Q: The target is a Roadblock/LAMTOR2 domain-containing protein from stony corals: MDDLDVQAFQASVSKTDVERVLRRIQSHQGVIALMVTNRDGLILRSNLDLNTTRLYAVQYQSLINMTRSAVRELDPQNELCFIRVRNKRHEIMVAPTEDLVLIVVQLIGNVTESVQEAVFE

The starting binder is a nanobody: QVQLVESGGGLVQAGGSLRLSCAASGYTDSNYDVGWFRQAPGKEREGVAAMLDFLDRTLYADSVKGRFTISRDKGKNTVYLQMDSLKPEDTATYYCAALRVTLRGYTPSQWGQGTQVTVSS

Predicted complex (target, then binder):
């Protein structure tokens, strides 16, 4: 595959994976953000500001590495599929795929307290 | 910086229809989110509908679901609000706004100047 063919293949795979994730999350109310990195943590897509995206990418890559090790230590033939983290304001789903890491941020409940923030149910 | 101009407001009888337009100009990413808001005299500005282009989702306030439809013509950088089955309580100044995603939700970052919609009995 020459350089143009490789770039077209990579873009196609990346778009298909993102579309697959988006279809899965369309039924989840409260989803506000999606961040996509490659396996090395390079930011490929995000609808949050760059600084927030970098922080999430670094922290969740570390969590993926620790969680993958735990899964494999308990069963070496098993594999981590996704991590769900619930905190006070968000539920965050982190999914390592073959080529990508996807981070989805979902608001919990009715969390809007300001007239400047528009939340549609 | 995005500049937004609303048009299409006017006087309409209850039960009628009206289509608002929000034309965007200036430099922006090709995928940005837009919301429609309204403010009646003596009331706070409220969200009406949003097009979340990055996530490929549309949101509606409960009071307008089934009557209002948001759509986009990417070729003209224009977002539309089709308003059907209008009621006197829909009377307000309608604003479009560019939306910024934060960890708290969607926040208007740039506003249009507004267009008046008056629905008579």
């Amino acid at each position: 595959m020459d350089d143009l063919d490789v770039q077209a293949f990579q873009a196609s795979v990346s778009k298909t994976d993102v579309e697959r994730v988006l279809r899965r999350i369309q039924s989840h109310q409260g989803v506000i953000a999606l961040m996509v990195t490659n396996r090395d943590g390079l930011i490929l897509r995000s609808n949050l500001d760059l600084n927030t995206t970098r922080l999430y990418a670094v922290q969740y890559q570390s969590l993926i590495n620790m969680t993958r090790s735990a899964v494999r230590e308990l069963d070496p033939q098993n594999e981590l599929c996704f991590i769900r983290v619930r905190n006070k304001r968000h539920e965050i789903m982190v999914a390592p795929t073959e080529d990508l890491v996807l981070i989805v941020v979902q608001l919990i409940g009715n969390v809007t307290e300001s007239v400047q923030e528009a939340v549609f149910e | 910086q995005v500049q937004l101009v609303e048009s299409g407001g006017g006087l309409v009888q209850a039960g009628g229809s009206l289509r608002l337009s929000c034309a965007a100009s200036g430099y922006t990413d090709s995928n940005y989110d837009v919301g429609w808001f309204r403010q009646a005299p003596g009331k706070e500005r409220e969200g009406v509908a949003a097009m979340l282009d990055f996530l490929d989702r549309t949101l509606y306030a409960d009071s307008v679901k089934g009557r209002f439809t948001i759509s986009r013509d990417k070729g003209k950088n224009t977002v539309y609000l089709q308003m059907d089955s209008l009621k006197p309580e829909d009377t307000a100044t309608y604003y479009c706004a560019a939306l910024r995603v934060t960890l708290r939700g969607y926040t208007p970052s740039q506003w249009g100047q507004g267009t008046q919609v008056t629905v008579s009995s």

Where do they meet?

A: Numbering each chain sequentially, the binder's CDR2 loop sets Phe54 and Leu55 against target Val31, Leu34 and Asn47. Its CDR3 loop covers target Ile32, Asn47, Leu48, Thr52, Tyr56 and His90. All structures and outcomes here are computed, with no experimental confirmation.

Q: Call the best design so far the parent. Should I expect Phe54→Tyr with Arg57→Lys to leave its binding intact, or change it?

A: Phe54 rests on target Leu34 and Asn47, while Arg57 grazes target His28 and Gln29. Predicted binding changes for the worse. Both new residues hydrogen-bond to the target backbone, and Lys57 forms a salt bridge with target Glu113. But Tyr54 leaves target Leu34 and binder Tyr106 leaves target Ile32, so the polar gains may not repay the lost hydrophobic contact.

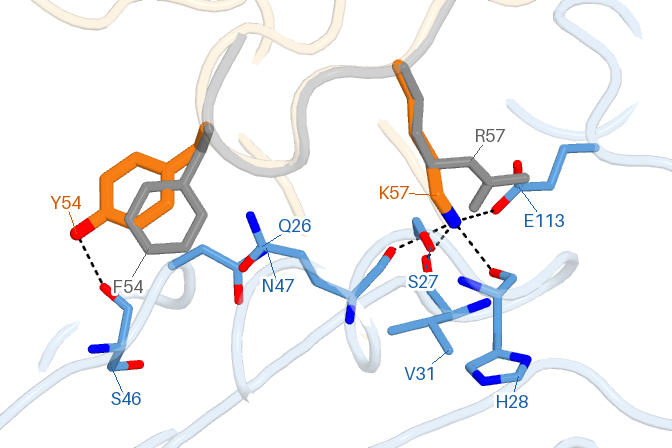
Phe54→Tyr and Arg57→Lys near target Val31, Ser46 and Glu113, with the old binder overlaid on the new pose, old side chains gray, new ones orange and target residues blue. Only one of the repeated predictions is pictured each time, with dashes for its possible hydrogen bonds; only those that persist from model to model count as bonds in the text.

Q: Ala50→Tyr, Arg57→Lys and Thr107→Ser: keep or toss?

A: Neither Ala50 in CDR2 nor Thr107 in CDR3 has a steady partner, and Arg57 makes only glancing contact. Keep; predicted binding improves, and this mutant becomes the parent. The binder shifts, Tyr50 meets target Val115, Lys57 hydrogen-bonds to the backbone of target Val31, and Ser107 brushes target Ala118. The ring plausibly spans a gap that alanine cannot, though no edit can be credited alone.

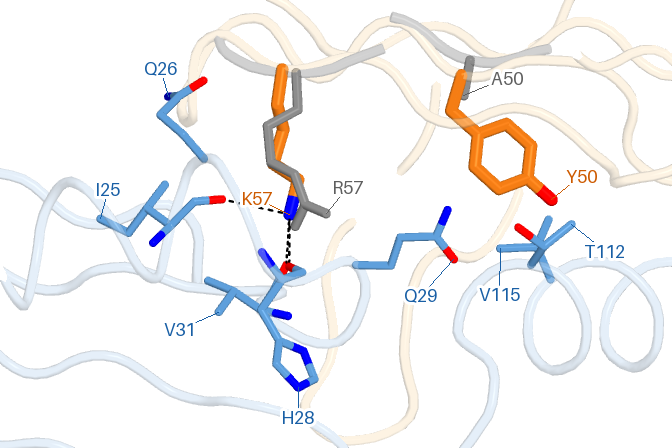
Ala50→Tyr and Arg57→Lys near target His28, Val31 and Val115.

Q: What happens to affinity with Tyr50→Ser and Lys57→Arg, which replace those partners of target Val115 and Val31?

A: Predicted affinity falls sharply. Ser50 hardly reaches target Val115, and Arg57 lies against target Ser27 without lysine's backbone bond. Binder Tyr106 also loses target Ile32. Contacts gained elsewhere apparently cannot compensate.

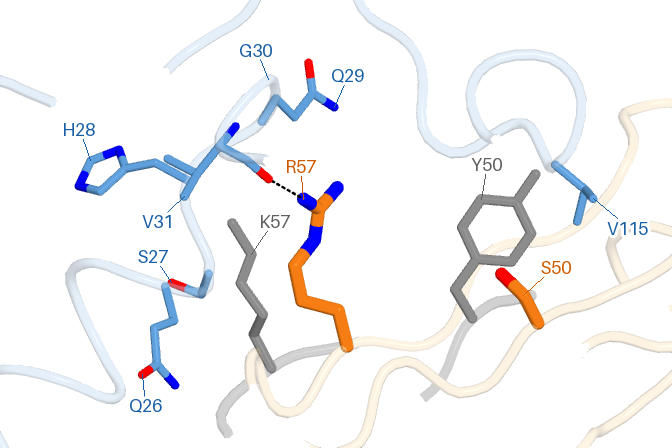
Tyr50→Ser and Lys57→Arg near target Ser27, Val31 and Val115.

Q: Does combining Phe54→Ile, Thr102→Met and Tyr106→Leu help or hurt?

A: In this parent, Phe54 covers target Leu34, Arg45, Ser46 and Asn47. Thr102 skims target Ile32 and Leu48, and Tyr106 lies against target Ile32, Val111 and Val115. The combination hurts predicted binding. Ile54 keeps only target Arg45 and Asn47, Leu106 keeps only target Val115, and Met102 adds nothing. Branched side chains seem to cover these patches less well than flat rings.

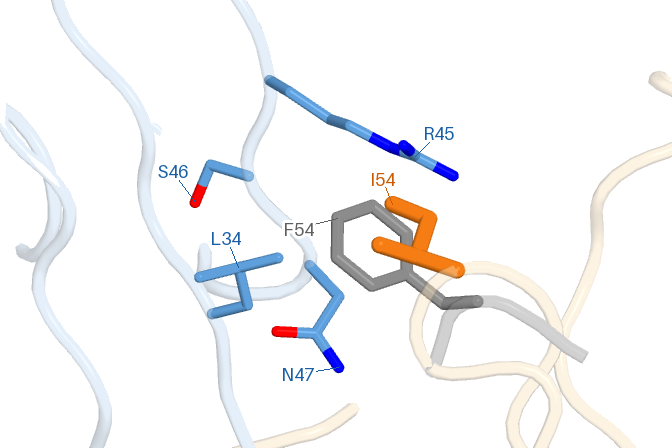
Phe54→Ile near target Leu34, Arg45, Ser46 and Asn47.

Q: Good or bad for binding: Thr102→Gly with Leu103→Tyr?

A: Thr102 is peripheral, but Leu103 nestles against target Thr52, Tyr56 and His90, its backbone hydrogen-bonding to that histidine. Very bad, by prediction. The mutant has no reliable placement, so contacts cannot explain it. Tyrosine may be too bulky here, or glycine may loosen CDR3.

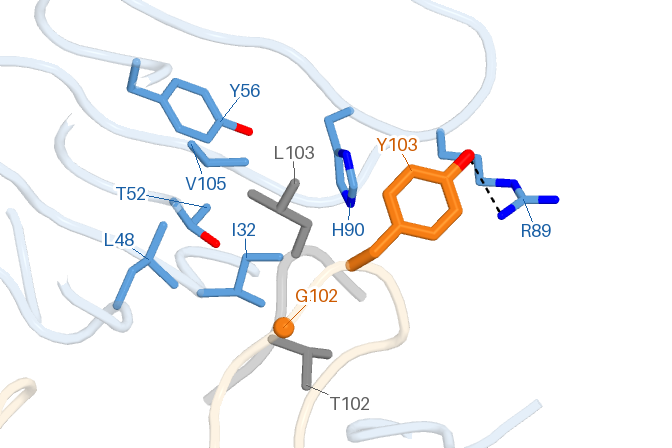
Thr102→Gly and Leu103→Tyr near target Thr52, Tyr56 and His90.

Q: Should I expect Gly105→Ser, Tyr106→Arg and Ser107→Arg to leave binding intact?

A: Gly105 lightly touches target Ile32 and Leu107, Tyr106 covers its hydrophobic patch, and Ser107 grazes target Ala118. Expect a large change for the worse. The binder moves, Arg106 trades that patch for a backbone bond with target Ala118, Ser105 makes only faint contacts, and Arg107 finds no steady partner. Charged side chains probably suit this greasy surface poorly.

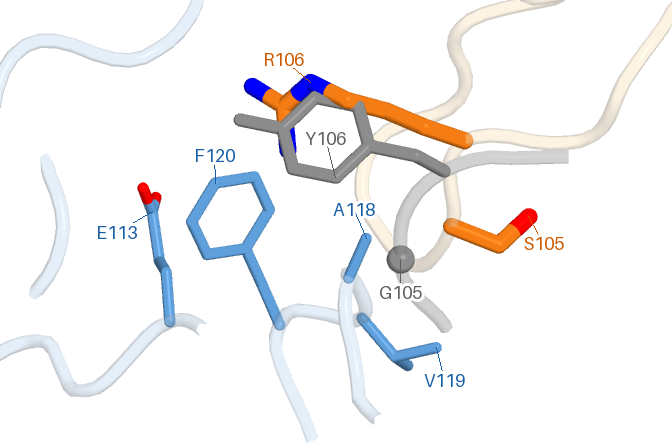
Gly105→Ser and Tyr106→Arg near target Ala118, Val119 and Phe120, with the old binder overlaid on the new pose.

Q: Tyr50→Thr with Gly105→Pro: keep or toss?

A: Tyr50 leans on target Val115, and Gly105 sits at the edge of target Ile32 and Leu107. Toss; predicted binding is much worse, and no dependable complex emerges. Threonine may be too short, or proline may distort CDR3, but there are no contacts to judge by.

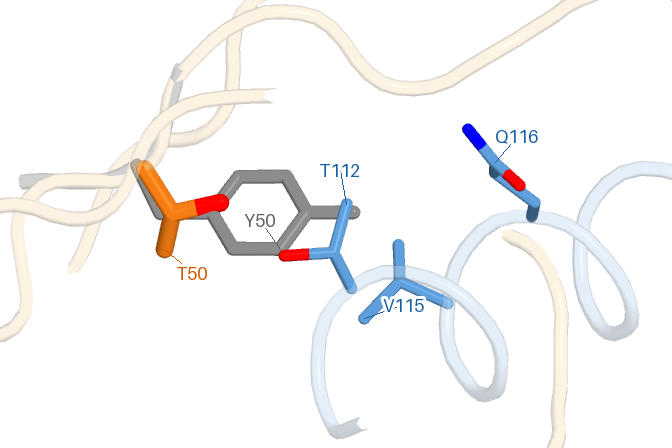
Tyr50→Thr near target Thr112, Val115 and Gln116, with the mutant overlaid on the parent's pose.

Q: What happens to affinity with Phe54→Ala and Leu103→Met?

A: Phe54 spans target Leu34 and Arg45 through Asn47, while Leu103 meets target Thr52, Tyr56 and His90. Modelled affinity drops steeply. Met103 keeps the backbone bond and exchanges target Thr52 for target Leu48 and Val105, whereas Ala54 retains only target Asn47. The missing ring is a plausible cause, though the edits are not separated.

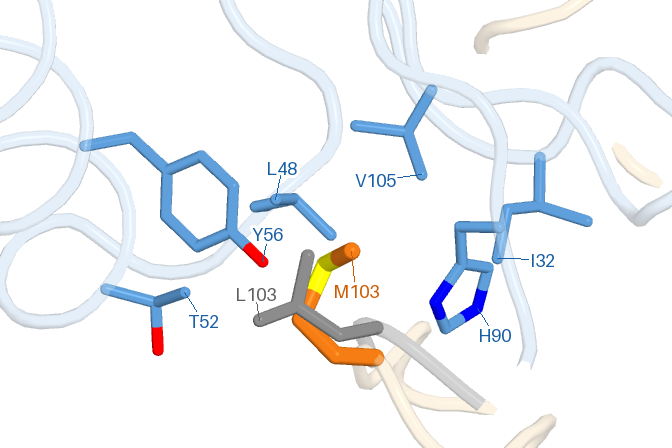
Leu103→Met near target Leu48, Tyr56, His90 and Val105.

Q: Does Tyr50→Arg with Thr102→Val help or hurt?

A: Tyr50 contacts target Val115, and Thr102 just reaches target Ile32 and Leu48. The pair hurts predicted binding. Arg50 keeps the valine contact and hydrogen-bonds to the backbone of target Glu117, while Val102 meets target Val119. These gains do not explain the decline; partly burying arginine's charge may be costly.

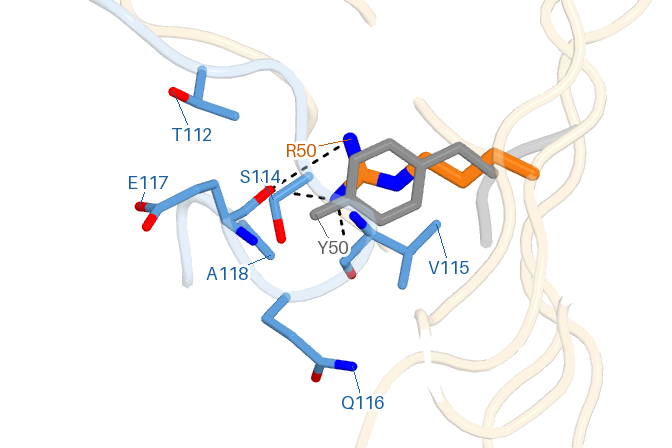
Tyr50→Arg near target Val115, Gln116 and Glu117.

Q: Good or bad for binding: Phe54→Thr with Tyr106→Phe?

A: Phe54 covers the patch around target Leu34, and Tyr106 touches target Ile32, Val111 and Val115. The prediction is very bad. Thr54 only grazes target Gln26 and Asn47, while Phe106 retains target Ile32 and Val111. Binder Leu103 also stops resting on target His90. The loss of packing at several sites probably matters.

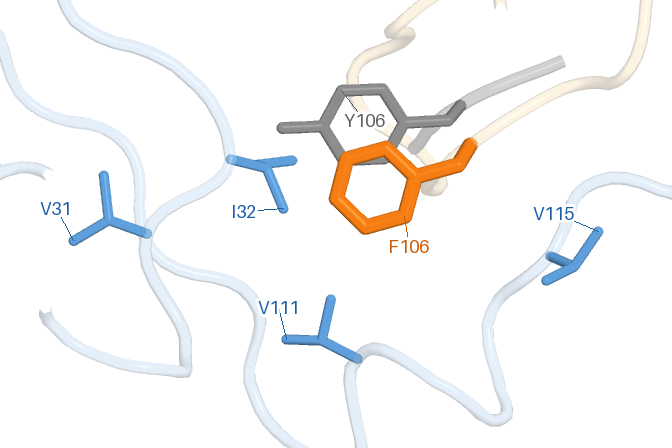
Tyr106→Phe near target Ile32, Val111 and Val115.

Q: Should I expect Tyr50→Met, Phe54→Trp and Thr102→Val to change binding?

A: The old residues respectively touch target Val115, cover the target's Leu34 patch and skim target Ile32 and Leu48. Expect much weaker binding. Met50 and Val102 keep similar contacts, and Trp54 reaches target Val18 and Val36 but loses target Asn47. The binder shifts, and its Leu103 loses packing against target His90. The larger ring may fit only by displacing the rest.

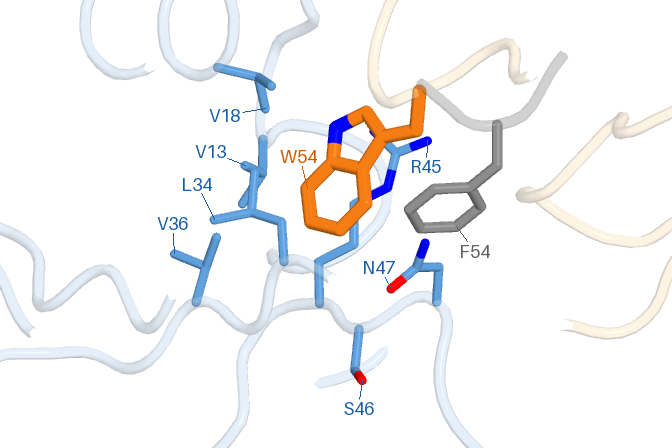
Phe54→Trp near target Val18, Leu34, Val36 and Arg45.

Q: Leu55→Ile, Lys57→Arg and Leu59→Glu, all in CDR2: keep or toss?

A: Leu55 sits on target Val31 and Ile32, Lys57 bonds to that valine's backbone, and Leu59 brushes target Val111. Toss; computed binding worsens greatly. No trustworthy arrangement emerges to show why, though glutamate beside a hydrophobic residue could contribute.

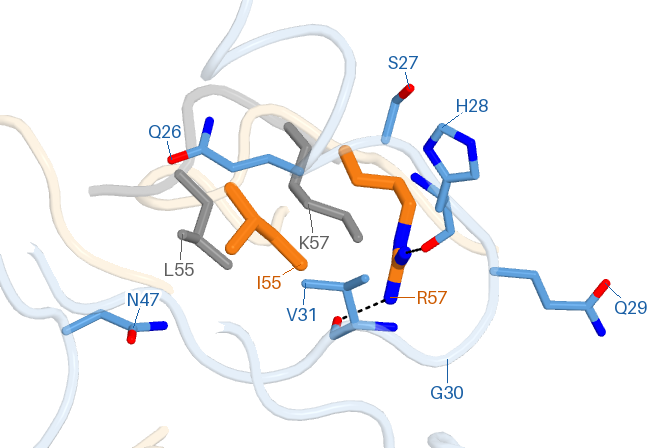
Leu55→Ile and Lys57→Arg near target Gln26, Val31 and Asn47.

Q: What happens to affinity with Leu55→Ile, Leu59→Thr and Val101→Thr?

A: The leucines have those same partners, and Val101 rests against target Asn47 and Leu48. Predicted affinity falls a long way. Ile55 meets target Val31 and Leu34, Thr59 meets target Thr112, and Thr101 meets target Ile32 and Leu48. These contacts do not explain so large a drop, but altered branching or added polarity might.

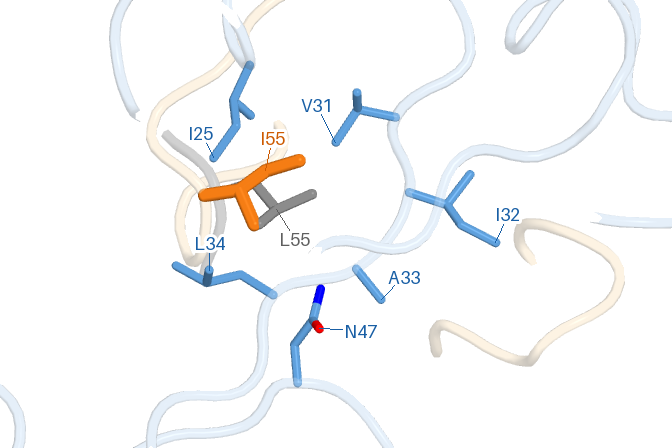
Leu55→Ile near target Val31, Ile32 and Leu34.

Q: Does Tyr50→Phe with Tyr106→Phe help or hurt?

A: Both tyrosines touch target Val115, and Tyr106 also covers target Ile32 and Val111. The pair helps predicted binding, and this mutant becomes the parent. Phe50 moves onto target Thr112. Phe106 keeps target Ile32 and Val111 and gains backbone-to-backbone hydrogen bonds with target Ser114 and Gln116, while binder Pro108 picks up target Val115. Removing the hydroxyls may let this target segment settle closer. Tyr106→Phe fares badly alongside Phe54→Thr, so its companion edit matters.

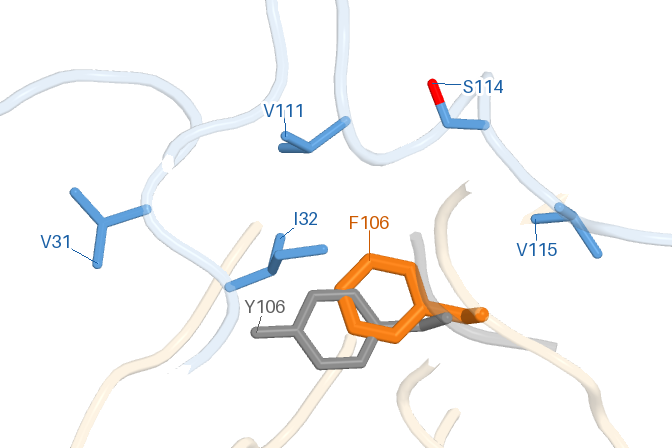
Tyr106→Phe near target Ile32, Val111 and Ser114.

Q: Good or bad for binding: Leu55→Phe, Lys57→His and Phe106→Trp?

A: Leu55 now spans target Val31 through Ala33, Lys57 bonds to the backbone of target Val31, and Phe106 has the contacts just described. Very bad for predicted binding. The binder cannot be placed with confidence, so crowding by the bulkier rings is only a guess.

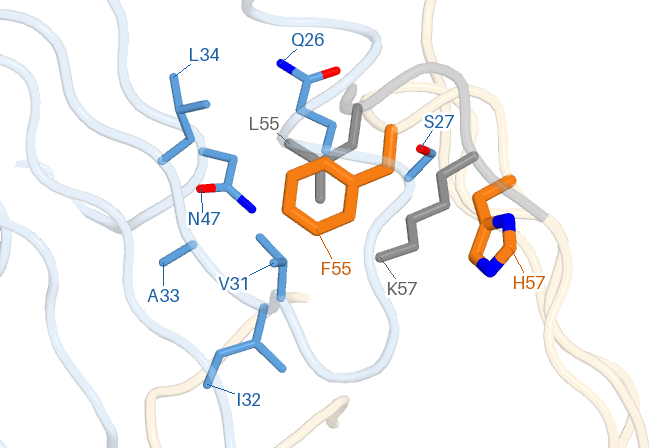
Leu55→Phe and Lys57→His near target Val31, Ile32 and Ala33.

Q: Which design is best overall?

A: The one carrying Ala50→Phe, Arg57→Lys, Tyr106→Phe and Thr107→Ser. Its interface is confidently modelled, and it is predicted to bind far better than the start: QVQLVESGGGLVQAGGSLRLSCAASGYTDSNYDVGWFRQAPGKEREGVAFMLDFLDKTLYADSVKGRFTISRDKGKNTVYLQMDSLKPEDTATYYCAALRVTLRGFSPSQWGQGTQVTVSS

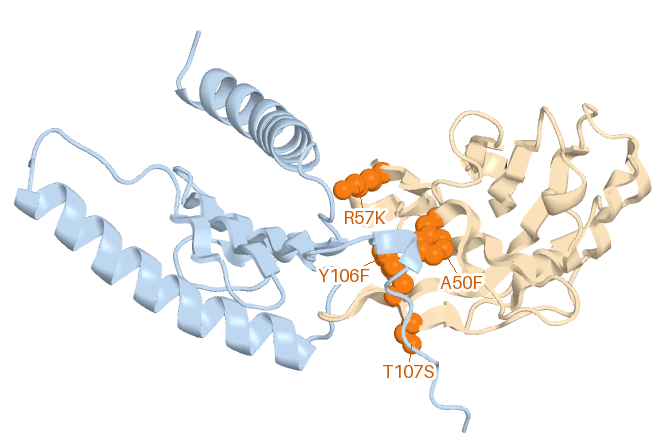
The final complex, with the target pale blue, the binder pale orange and side chains that differ from the start as orange spheres.

Q: What does this target want from a binder?

A: The predictions favor closely fitted hydrophobic side chains backed by backbone hydrogen bonds. In CDR2, that means Phe50 against target Thr112, Phe54 over target Leu34 and Arg45 through Asn47, Leu55 on target Val31 through Ala33, and Lys57 reaching the backbone of target Val31. In CDR3, they favor Val101 by target Leu48, Leu103 against target Tyr56 and His90, and Phe106 on target Ile32 and Val111.

They disfavor mutants that shrink or enlarge binder Phe54, lose the rings at binder positions 50 or 106, replace Leu55 or Leu103, or bring charge to the hydrophobic patches. Because the edits come in groups, each preference is an inference, and extra polar contacts alone do not ensure better predicted binding.